# Fitting a nanobody to a helical patch of Selenoprotein F

This site on Selenoprotein F from flowering plants (Mesangiospermae) places methionine, leucine, valine and aromatic side chains beside an arginine and a pair of glutamates. A binder has to cover the nonpolar surface while leaving those charges either solvated or paired.

Target sequence, possibly one domain of the protein: MVADLVDDCRKCCTEDSDDSISKLVYSGAIIEVCMRKLVFYPEVVGFLEEDKDDFPYVESRYAYGSPPKLIMLDDKGEQKETIRIDNWKREHIRQFLTEKVKPAKSEA

Starting nanobody (VHH): QLQLVESGGGLVQAGGSMRLSCAASGSIRGYFMGWHRQAPGKQRELVAAIIGRLTYYDDSVKGRFTISRDNTKNTVYLQMNSLKVEDTAVYYCARVDPSPSGKEYWGQGTQVTVSS

Here is the predicted structure of the unmutated complex.
């Protein structure tokens, strides 16, 4: 029964499911927000005004009533995950996209 | 109370151009400023908007319409090119405050009629 005890300890000490989400790499993202709601999110405005151009694989989308969020895309352009960014700082948005968006080389 | 006054509307032939102006009685700097339109029997829809340096255009007007503003004159403009009959509508200017309420201010509208 020692193998059972060791397996239980490994389960308690390992958080693979949580880490796998944080380790995902996406091919692109959509930053979606209601244009009108931007008046409440100066950090998001700052990102969109000054930083977004550093992320050509991130598109902005304005949708009526939408809270600020990132819609993460796979290499086929399919939506894989949606992350609310209501309380994110500008630098946190930038860092997250830098770490998680690794698009394929484009032929522009 | 903030007043918004639209002007520049009228009758224009399809393919033509027109420039709308929205004069505000107070500051527009840092606020959402938007142009909406309402065609007969349709809901009012956001056509173009600006906040800071960010602009938005509805797909139906992208490439044809340009929103701009002059913060020193408290005026927002909508340059409309390559006009189509389906652009016929009353065009409204709006400001949305950043306060907790997000209060909306609307102009009275200006009619744009595009004839074939």

All structures and binding outcomes here are computed predictions, and none comes from an experiment. Residues are numbered sequentially along each chain, without an antibody scheme. Each round alters the baseline, meaning the best design so far, and is compared with it.

## The surface around target Met35 and Val39

Round 1 makes A49R in CDR2, which is predicted to impair binding severely. Binder Ala49 rests against target Met35, whereas the arginine variant has no reliable placement. A long, charged chain probably cannot fit where a methyl group sits.

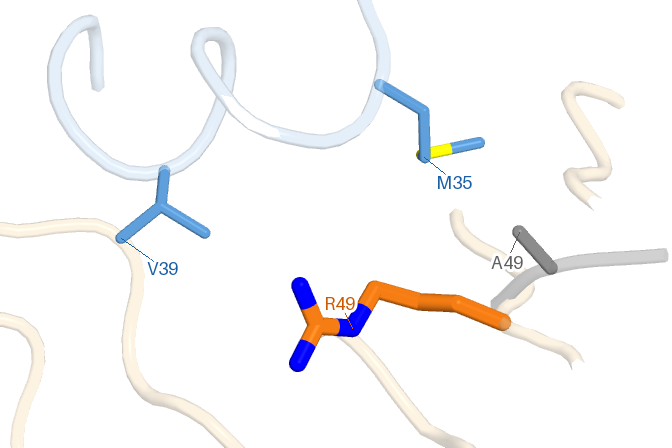
A49R beside target Met35 and Val39, with the old side chain gray, the new one orange and target residues blue. Each close-up shows one of several predicted models, with close polar atoms joined by dashes; some don't hold up in repeat predictions, and the text doesn't count them.

Round 2 combines R29S/V96I/P98R and is predicted to improve binding. Position 29 in CDR1 makes no lasting contact in either form. In CDR3, Ile96 keeps valine's contact with target Arg36 and also reaches Val39, while Arg98 only grazes target Val39 and Phe40, where proline lay against Val39. The extra nonpolar reach may help, but this round cannot apportion credit. All three replacements enter the baseline.

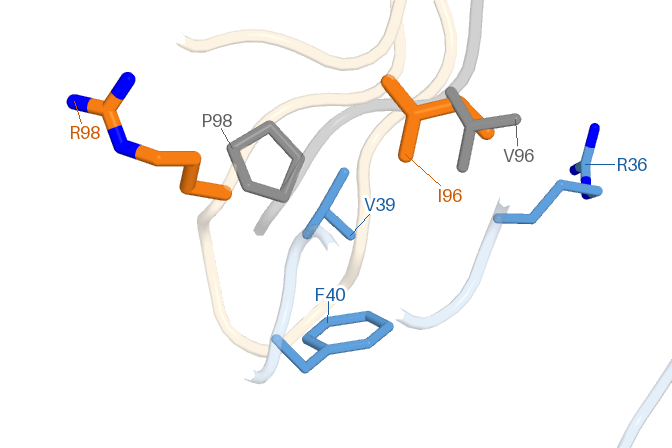
V96I and P98R with target Arg36, Val39 and Phe40.

In round 3, F32I in CDR1 is predicted to be very damaging. Binder Phe32 spans target Met35, Arg36 and Val39, and with isoleucine the complex becomes uncertain. Hydrophobicity alone seems insufficient: a branched chain probably cannot cover what the flat ring does.

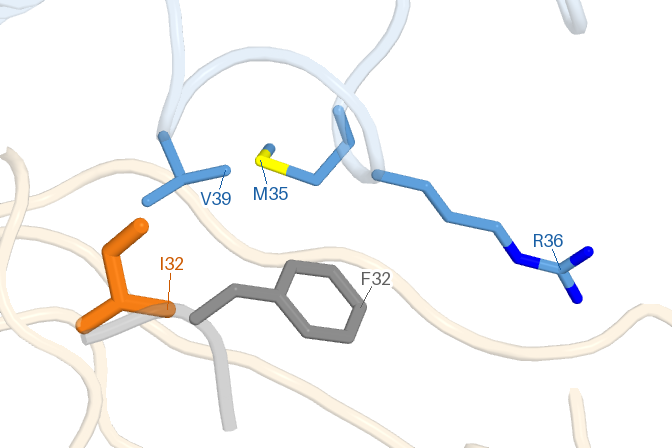
F32I with target Met35, Arg36 and Val39.

Round 4 tries R98I in CDR3, and predicted binding is greatly impaired. Arg98 merely brushes target Val39 and Phe40, yet the isoleucine variant finds no dependable position. Such light contacts do not explain the loss.

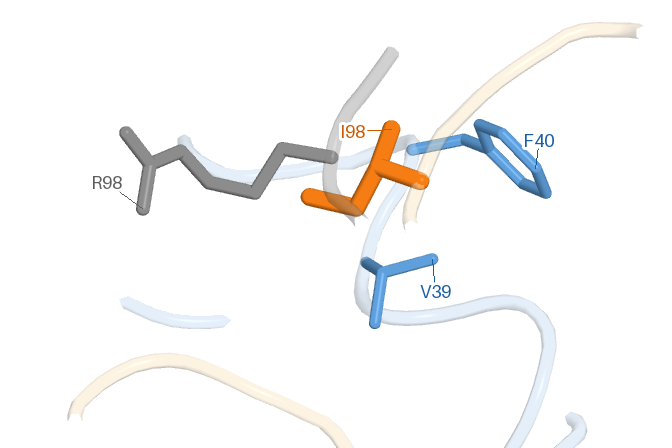
R98I near target Val39 and Phe40.

Y56I, the CDR2 replacement of round 5, is predicted to be highly damaging. Binder Tyr56 lies against target Met35 and Tyr62, and without it the binding mode is unresolved. Aromatic rings associate well with methionine sulfur and with other rings, which may be what isoleucine lacks.

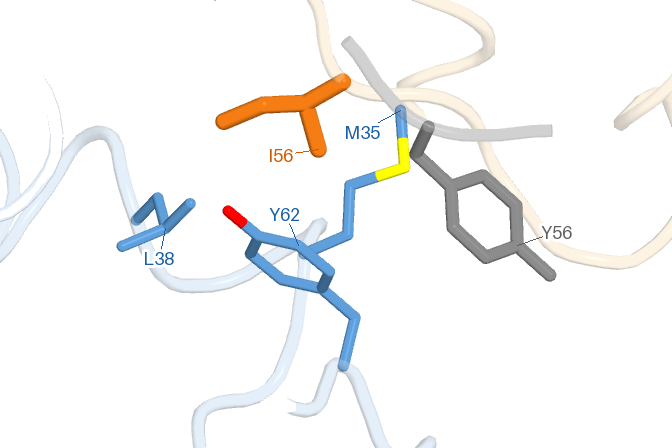
Y56I with target Met35, Leu38 and Tyr62.

## CDR2 between target Met35 and Glu49

Round 6 introduces I51W/Y56G/P100K, a set predicted to impair binding heavily. In the baseline, Ile51 meets target Leu38 and Val39, Tyr56 meets target Met35 and Tyr62, and Pro100 in CDR3 skims target Phe40. No trustworthy complex emerges afterward. Crowding at 51 and the missing ring at 56 are plausible causes, though neither is isolated.

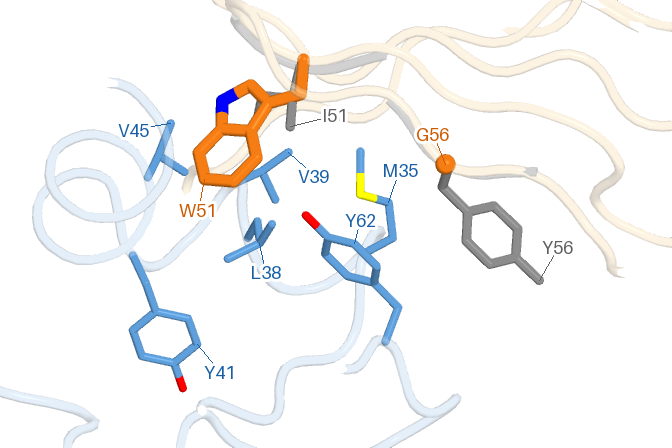
I51W and Y56G laid onto the earlier pose, among target Met35, Leu38, Val39 and Tyr62.

For round 7, I51W/G52K/S99G is predicted to be severely damaging. Beyond Ile51's nonpolar packing, the original contacts are faint: Gly52 with target Glu49, and Ser99 with target Phe40. Lysine could in principle pair with that glutamate, but the variant cannot be placed with confidence. Tryptophan, shared with the previous round, is a suspect without being proven responsible.

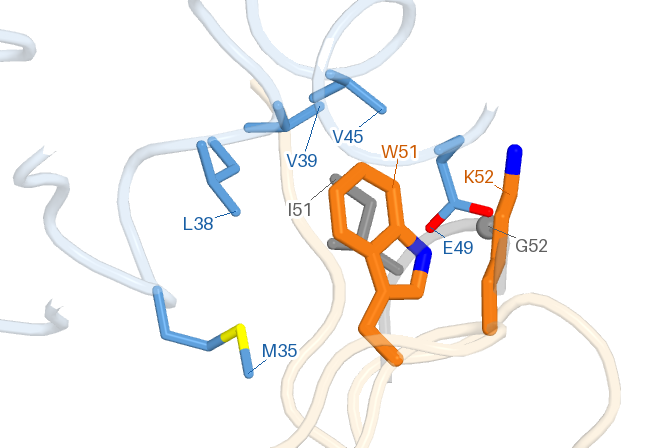
I51W and G52K with target Leu38, Val39, Val45 and Glu49.

Round 8 tests G52P alone, with a large predicted impairment. Gly52 hardly reaches target Glu49, and proline leaves the docking uncertain. The cause may lie in the loop, since glycine permits backbone angles that other residues, especially proline, resist.

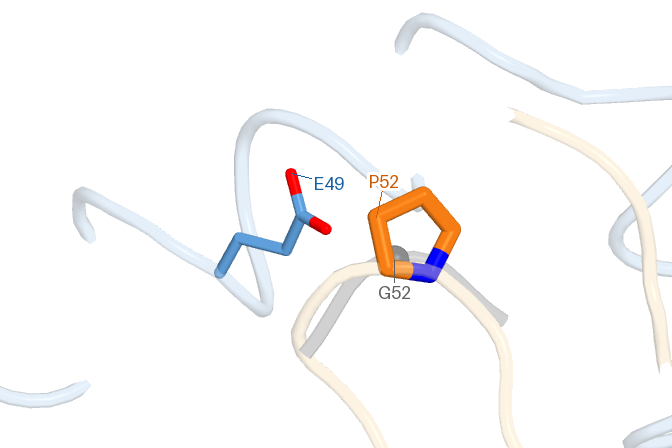
G52P laid onto the earlier pose, near target Glu49.

In round 9, I50V is predicted to be advantageous. Both side chains only graze target Met35, but over in CDR3, Ser99 gains a backbone-to-backbone hydrogen bond with target Val39. The smaller residue may let the loops settle differently, an indirect effect. Val50 joins the baseline.

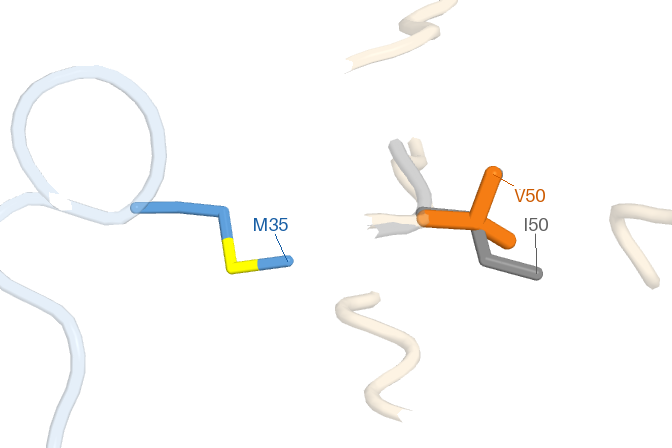
I50V beside target Met35.

Round 10 makes A49L and is predicted to impair binding sharply. Alanine's contact with target Met35 gives way to an ill-defined complex. Because nonpolar leucine fares as badly as charged arginine, size is the likely limit here.

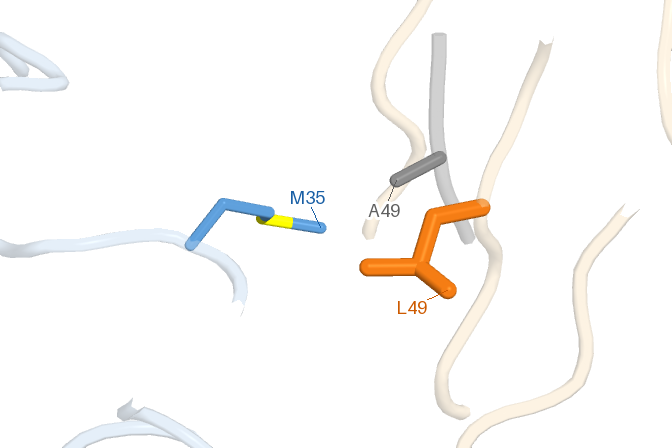
A49L beside target Met35.

## Aliphatic contacts with target Arg36, Leu38 and Val39

Round 11 places I96P in CDR3, which is predicted to be very damaging. Ile96 leans on target Arg36 and Val39, while the proline variant has no convincing placement. Proline shortens the reach and removes a backbone NH, and either change could unsettle the base of the loop.

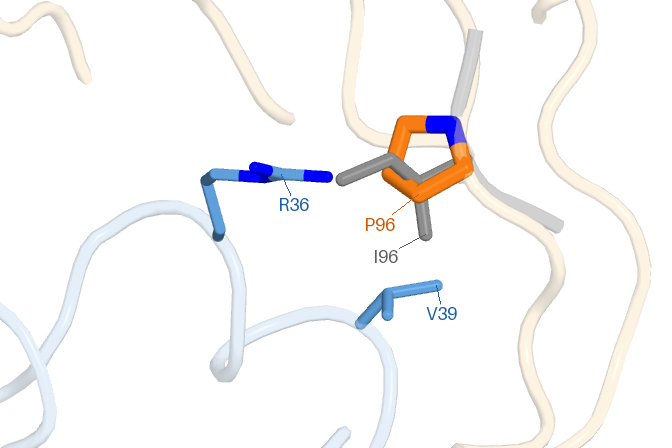
I96P with target Arg36 and Val39.

I51L, in round 12, is predicted to improve binding. In CDR2, Ile51 touches target Met35, Leu38 and Val39, whereas Leu51 settles against Leu38 alone. The narrower footprint does not explain the gain, although moving the branch away from the backbone might ease the fit. Leu51 is carried forward.

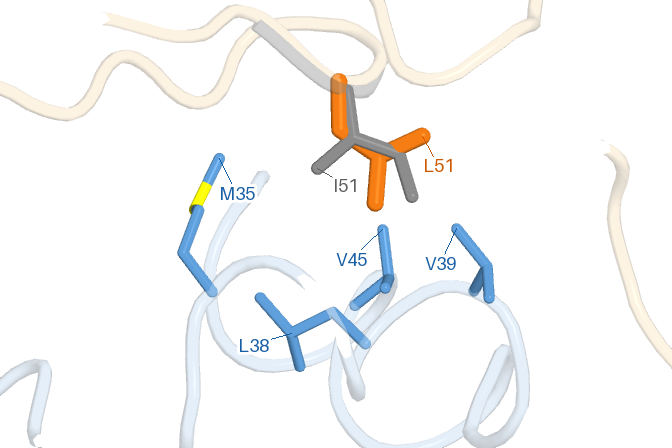
I51L with target Met35, Leu38, Val39 and Val45.

Round 13 applies the reversion I96V, and predicted binding is impaired. Valine still meets target Arg36 and Val39. Elsewhere, binder Glu104 gains packing against target Arg36, but framework Leu46 loses target Met35. This isolates one replacement from round 2 and suggests that, in the present baseline, isoleucine's extra carbon helps seat the wider interface.

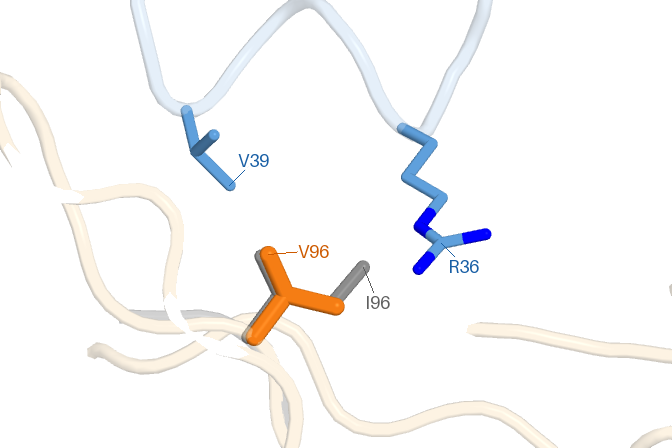
I96V with target Arg36 and Val39.

## The flanks near target Leu48 and Phe40

In round 14, L54F in CDR2 is predicted to be strongly damaging. Binder Leu54 nestles against target Leu48 and Glu49, and phenylalanine yields no reliable arrangement. The rigid ring keeps the nonpolar character but may be too broad for this spot.

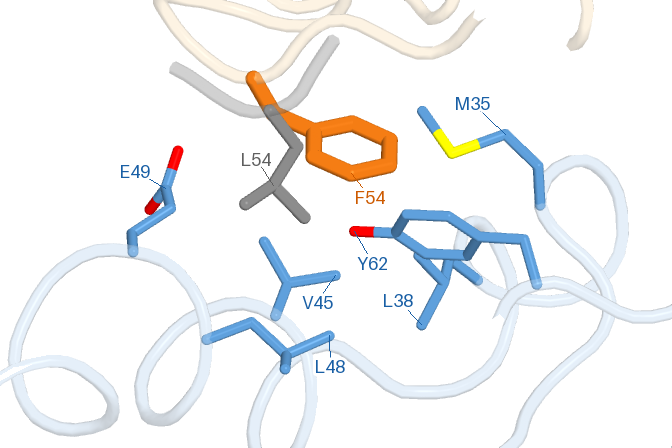
L54F laid onto the earlier pose, with target Val45, Leu48, Glu49 and Tyr62.

Round 15 combines F32G/I96F/R98V and is predicted to impair binding greatly. Gly32 loses the ring's steady contacts with target Met35, Arg36 and Val39. Phe96 keeps target Arg36 but loses Val39, against which Val98 now rests. Binder Leu51 gains target Val45, yet Leu46 leaves target Met35, and the hydrogen bonds from binder His36 to target Arg36 and from binder Ser99 to target Val39 disappear. The new packing apparently cannot offset these losses, for which no single replacement can be blamed.

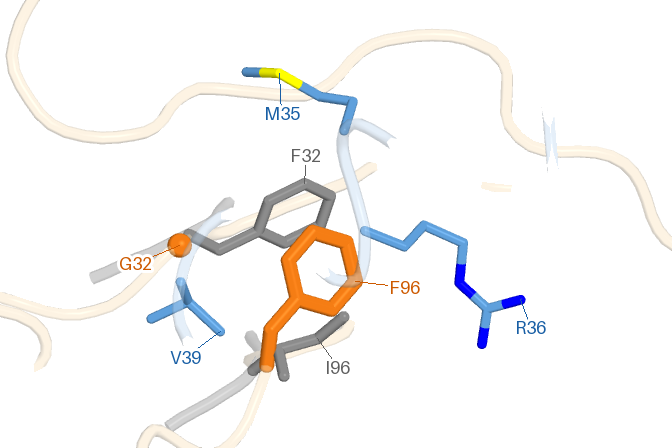
I96F and F32G with target Met35, Arg36 and Val39.

L51F/L54M/P100S follows in round 16 and is predicted to be highly damaging. Beforehand, Leu51 contacts target Leu38, Leu54 contacts target Leu48 and Glu49, and Pro100 brushes target Phe40. Afterward the complex is too uncertain to read. Reshaping both leucines may spoil the CDR2 fit, though losing proline's stiffness could also contribute.

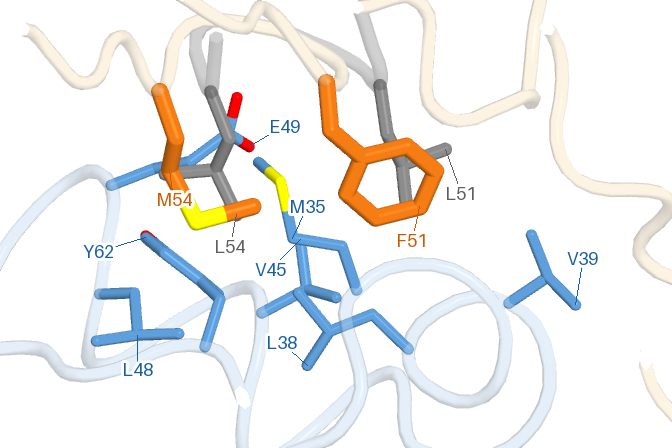
L54M and L51F with target Leu38, Val45, Leu48 and Glu49.

Round 17 makes S99T in CDR3, which is predicted to impair binding. Ser99 lies against target Phe40 and hydrogen-bonds to the backbone of target Val39. Thr99 loses that bond and only skims the ring, although binder Arg98 now presses on Val39. Since the bond joins main-chain atoms, the added methyl probably acts by displacing the loop.

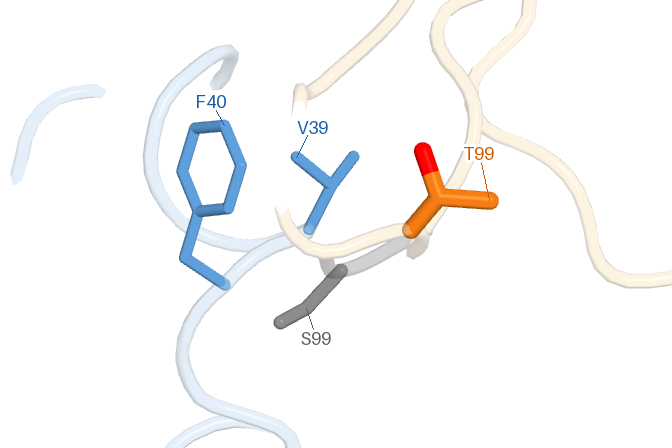
S99T with target Val39 and Phe40.

In round 18, L54Q is predicted to be severely damaging. Leucine's packing against target Leu48 and Glu49 is replaced by an unresolved binding mode. Glutamine is similar in size, so the cost of burying its polar amide is a reasonable explanation.

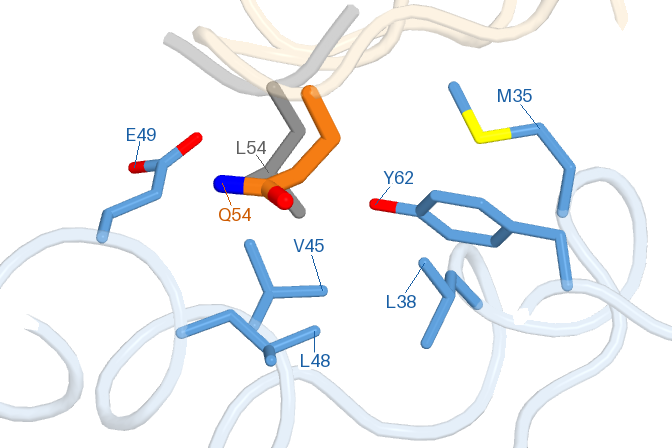
L54Q with target Val45, Leu48, Glu49 and Tyr62.

Round 19 tries L54H, and predicted binding is heavily impaired. Where leucine fits against target Leu48 and Glu49, histidine gives no dependable complex, despite its potential to hydrogen-bond with glutamate. Taken with phenylalanine and glutamine, this suggests that both aliphatic shape and low polarity matter.

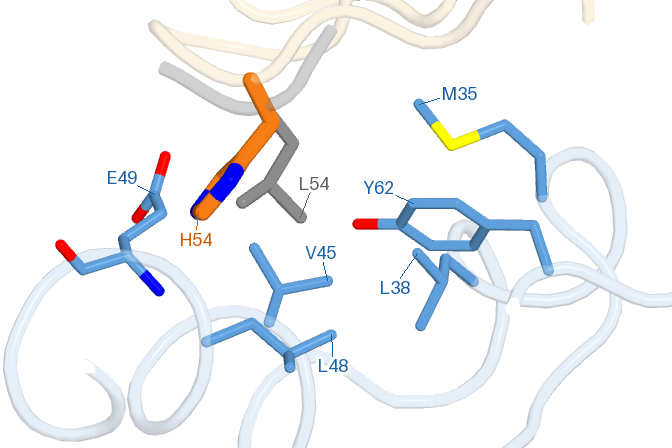
L54H laid onto the earlier pose, with target Val45, Leu48, Glu49 and Tyr62.

## The whole interface

The best design is the baseline from round 12, carrying R29S/I50V/I51L/V96I/P98R. It is predicted to bind far better than the starting nanobody, and its interface is modelled with confidence.

Final sequence: QLQLVESGGGLVQAGGSMRLSCAASGSISGYFMGWHRQAPGKQRELVAAVLGRLTYYDDSVKGRFTISRDNTKNTVYLQMNSLKVEDTAVYYCARIDRSPSGKEYWGQGTQVTVSS

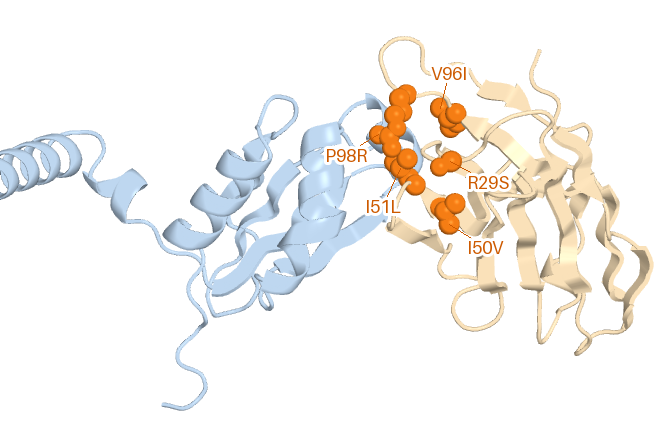
The final complex, with the target pale blue, the binder pale orange and side chains that differ from the start as orange spheres.

The predictions favor a closely fitted, mostly nonpolar cover over target Met35, Leu38, Val39 and Leu48. On the binder, this means aromatic rings at 32 and 56, a small alanine at 49, leucines at 51 and 54, and isoleucine at 96. Val50, Gly52 and Arg98 are also favored despite little direct contact, as is Ser99, whose backbone bonds to target Val39.

Polar partners meet the charges. Binder Arg53 hydrogen-bonds with target Glu49 and forms a salt bridge with target Glu50, while binder His36 and Glu104 engage target Arg36. No round replaces these, so their value is inferred from the modelled structure alone.

The predictions disfavor bulk at 49, loss of either aromatic ring, proline at 52 or 96, polar or aromatic side chains at 54, isoleucine at 98 and threonine at 99. Large rings at 51 are suspect, though tested only in combination. What this target appears to reward is small aliphatic adjustment around preserved aromatic and polar contacts.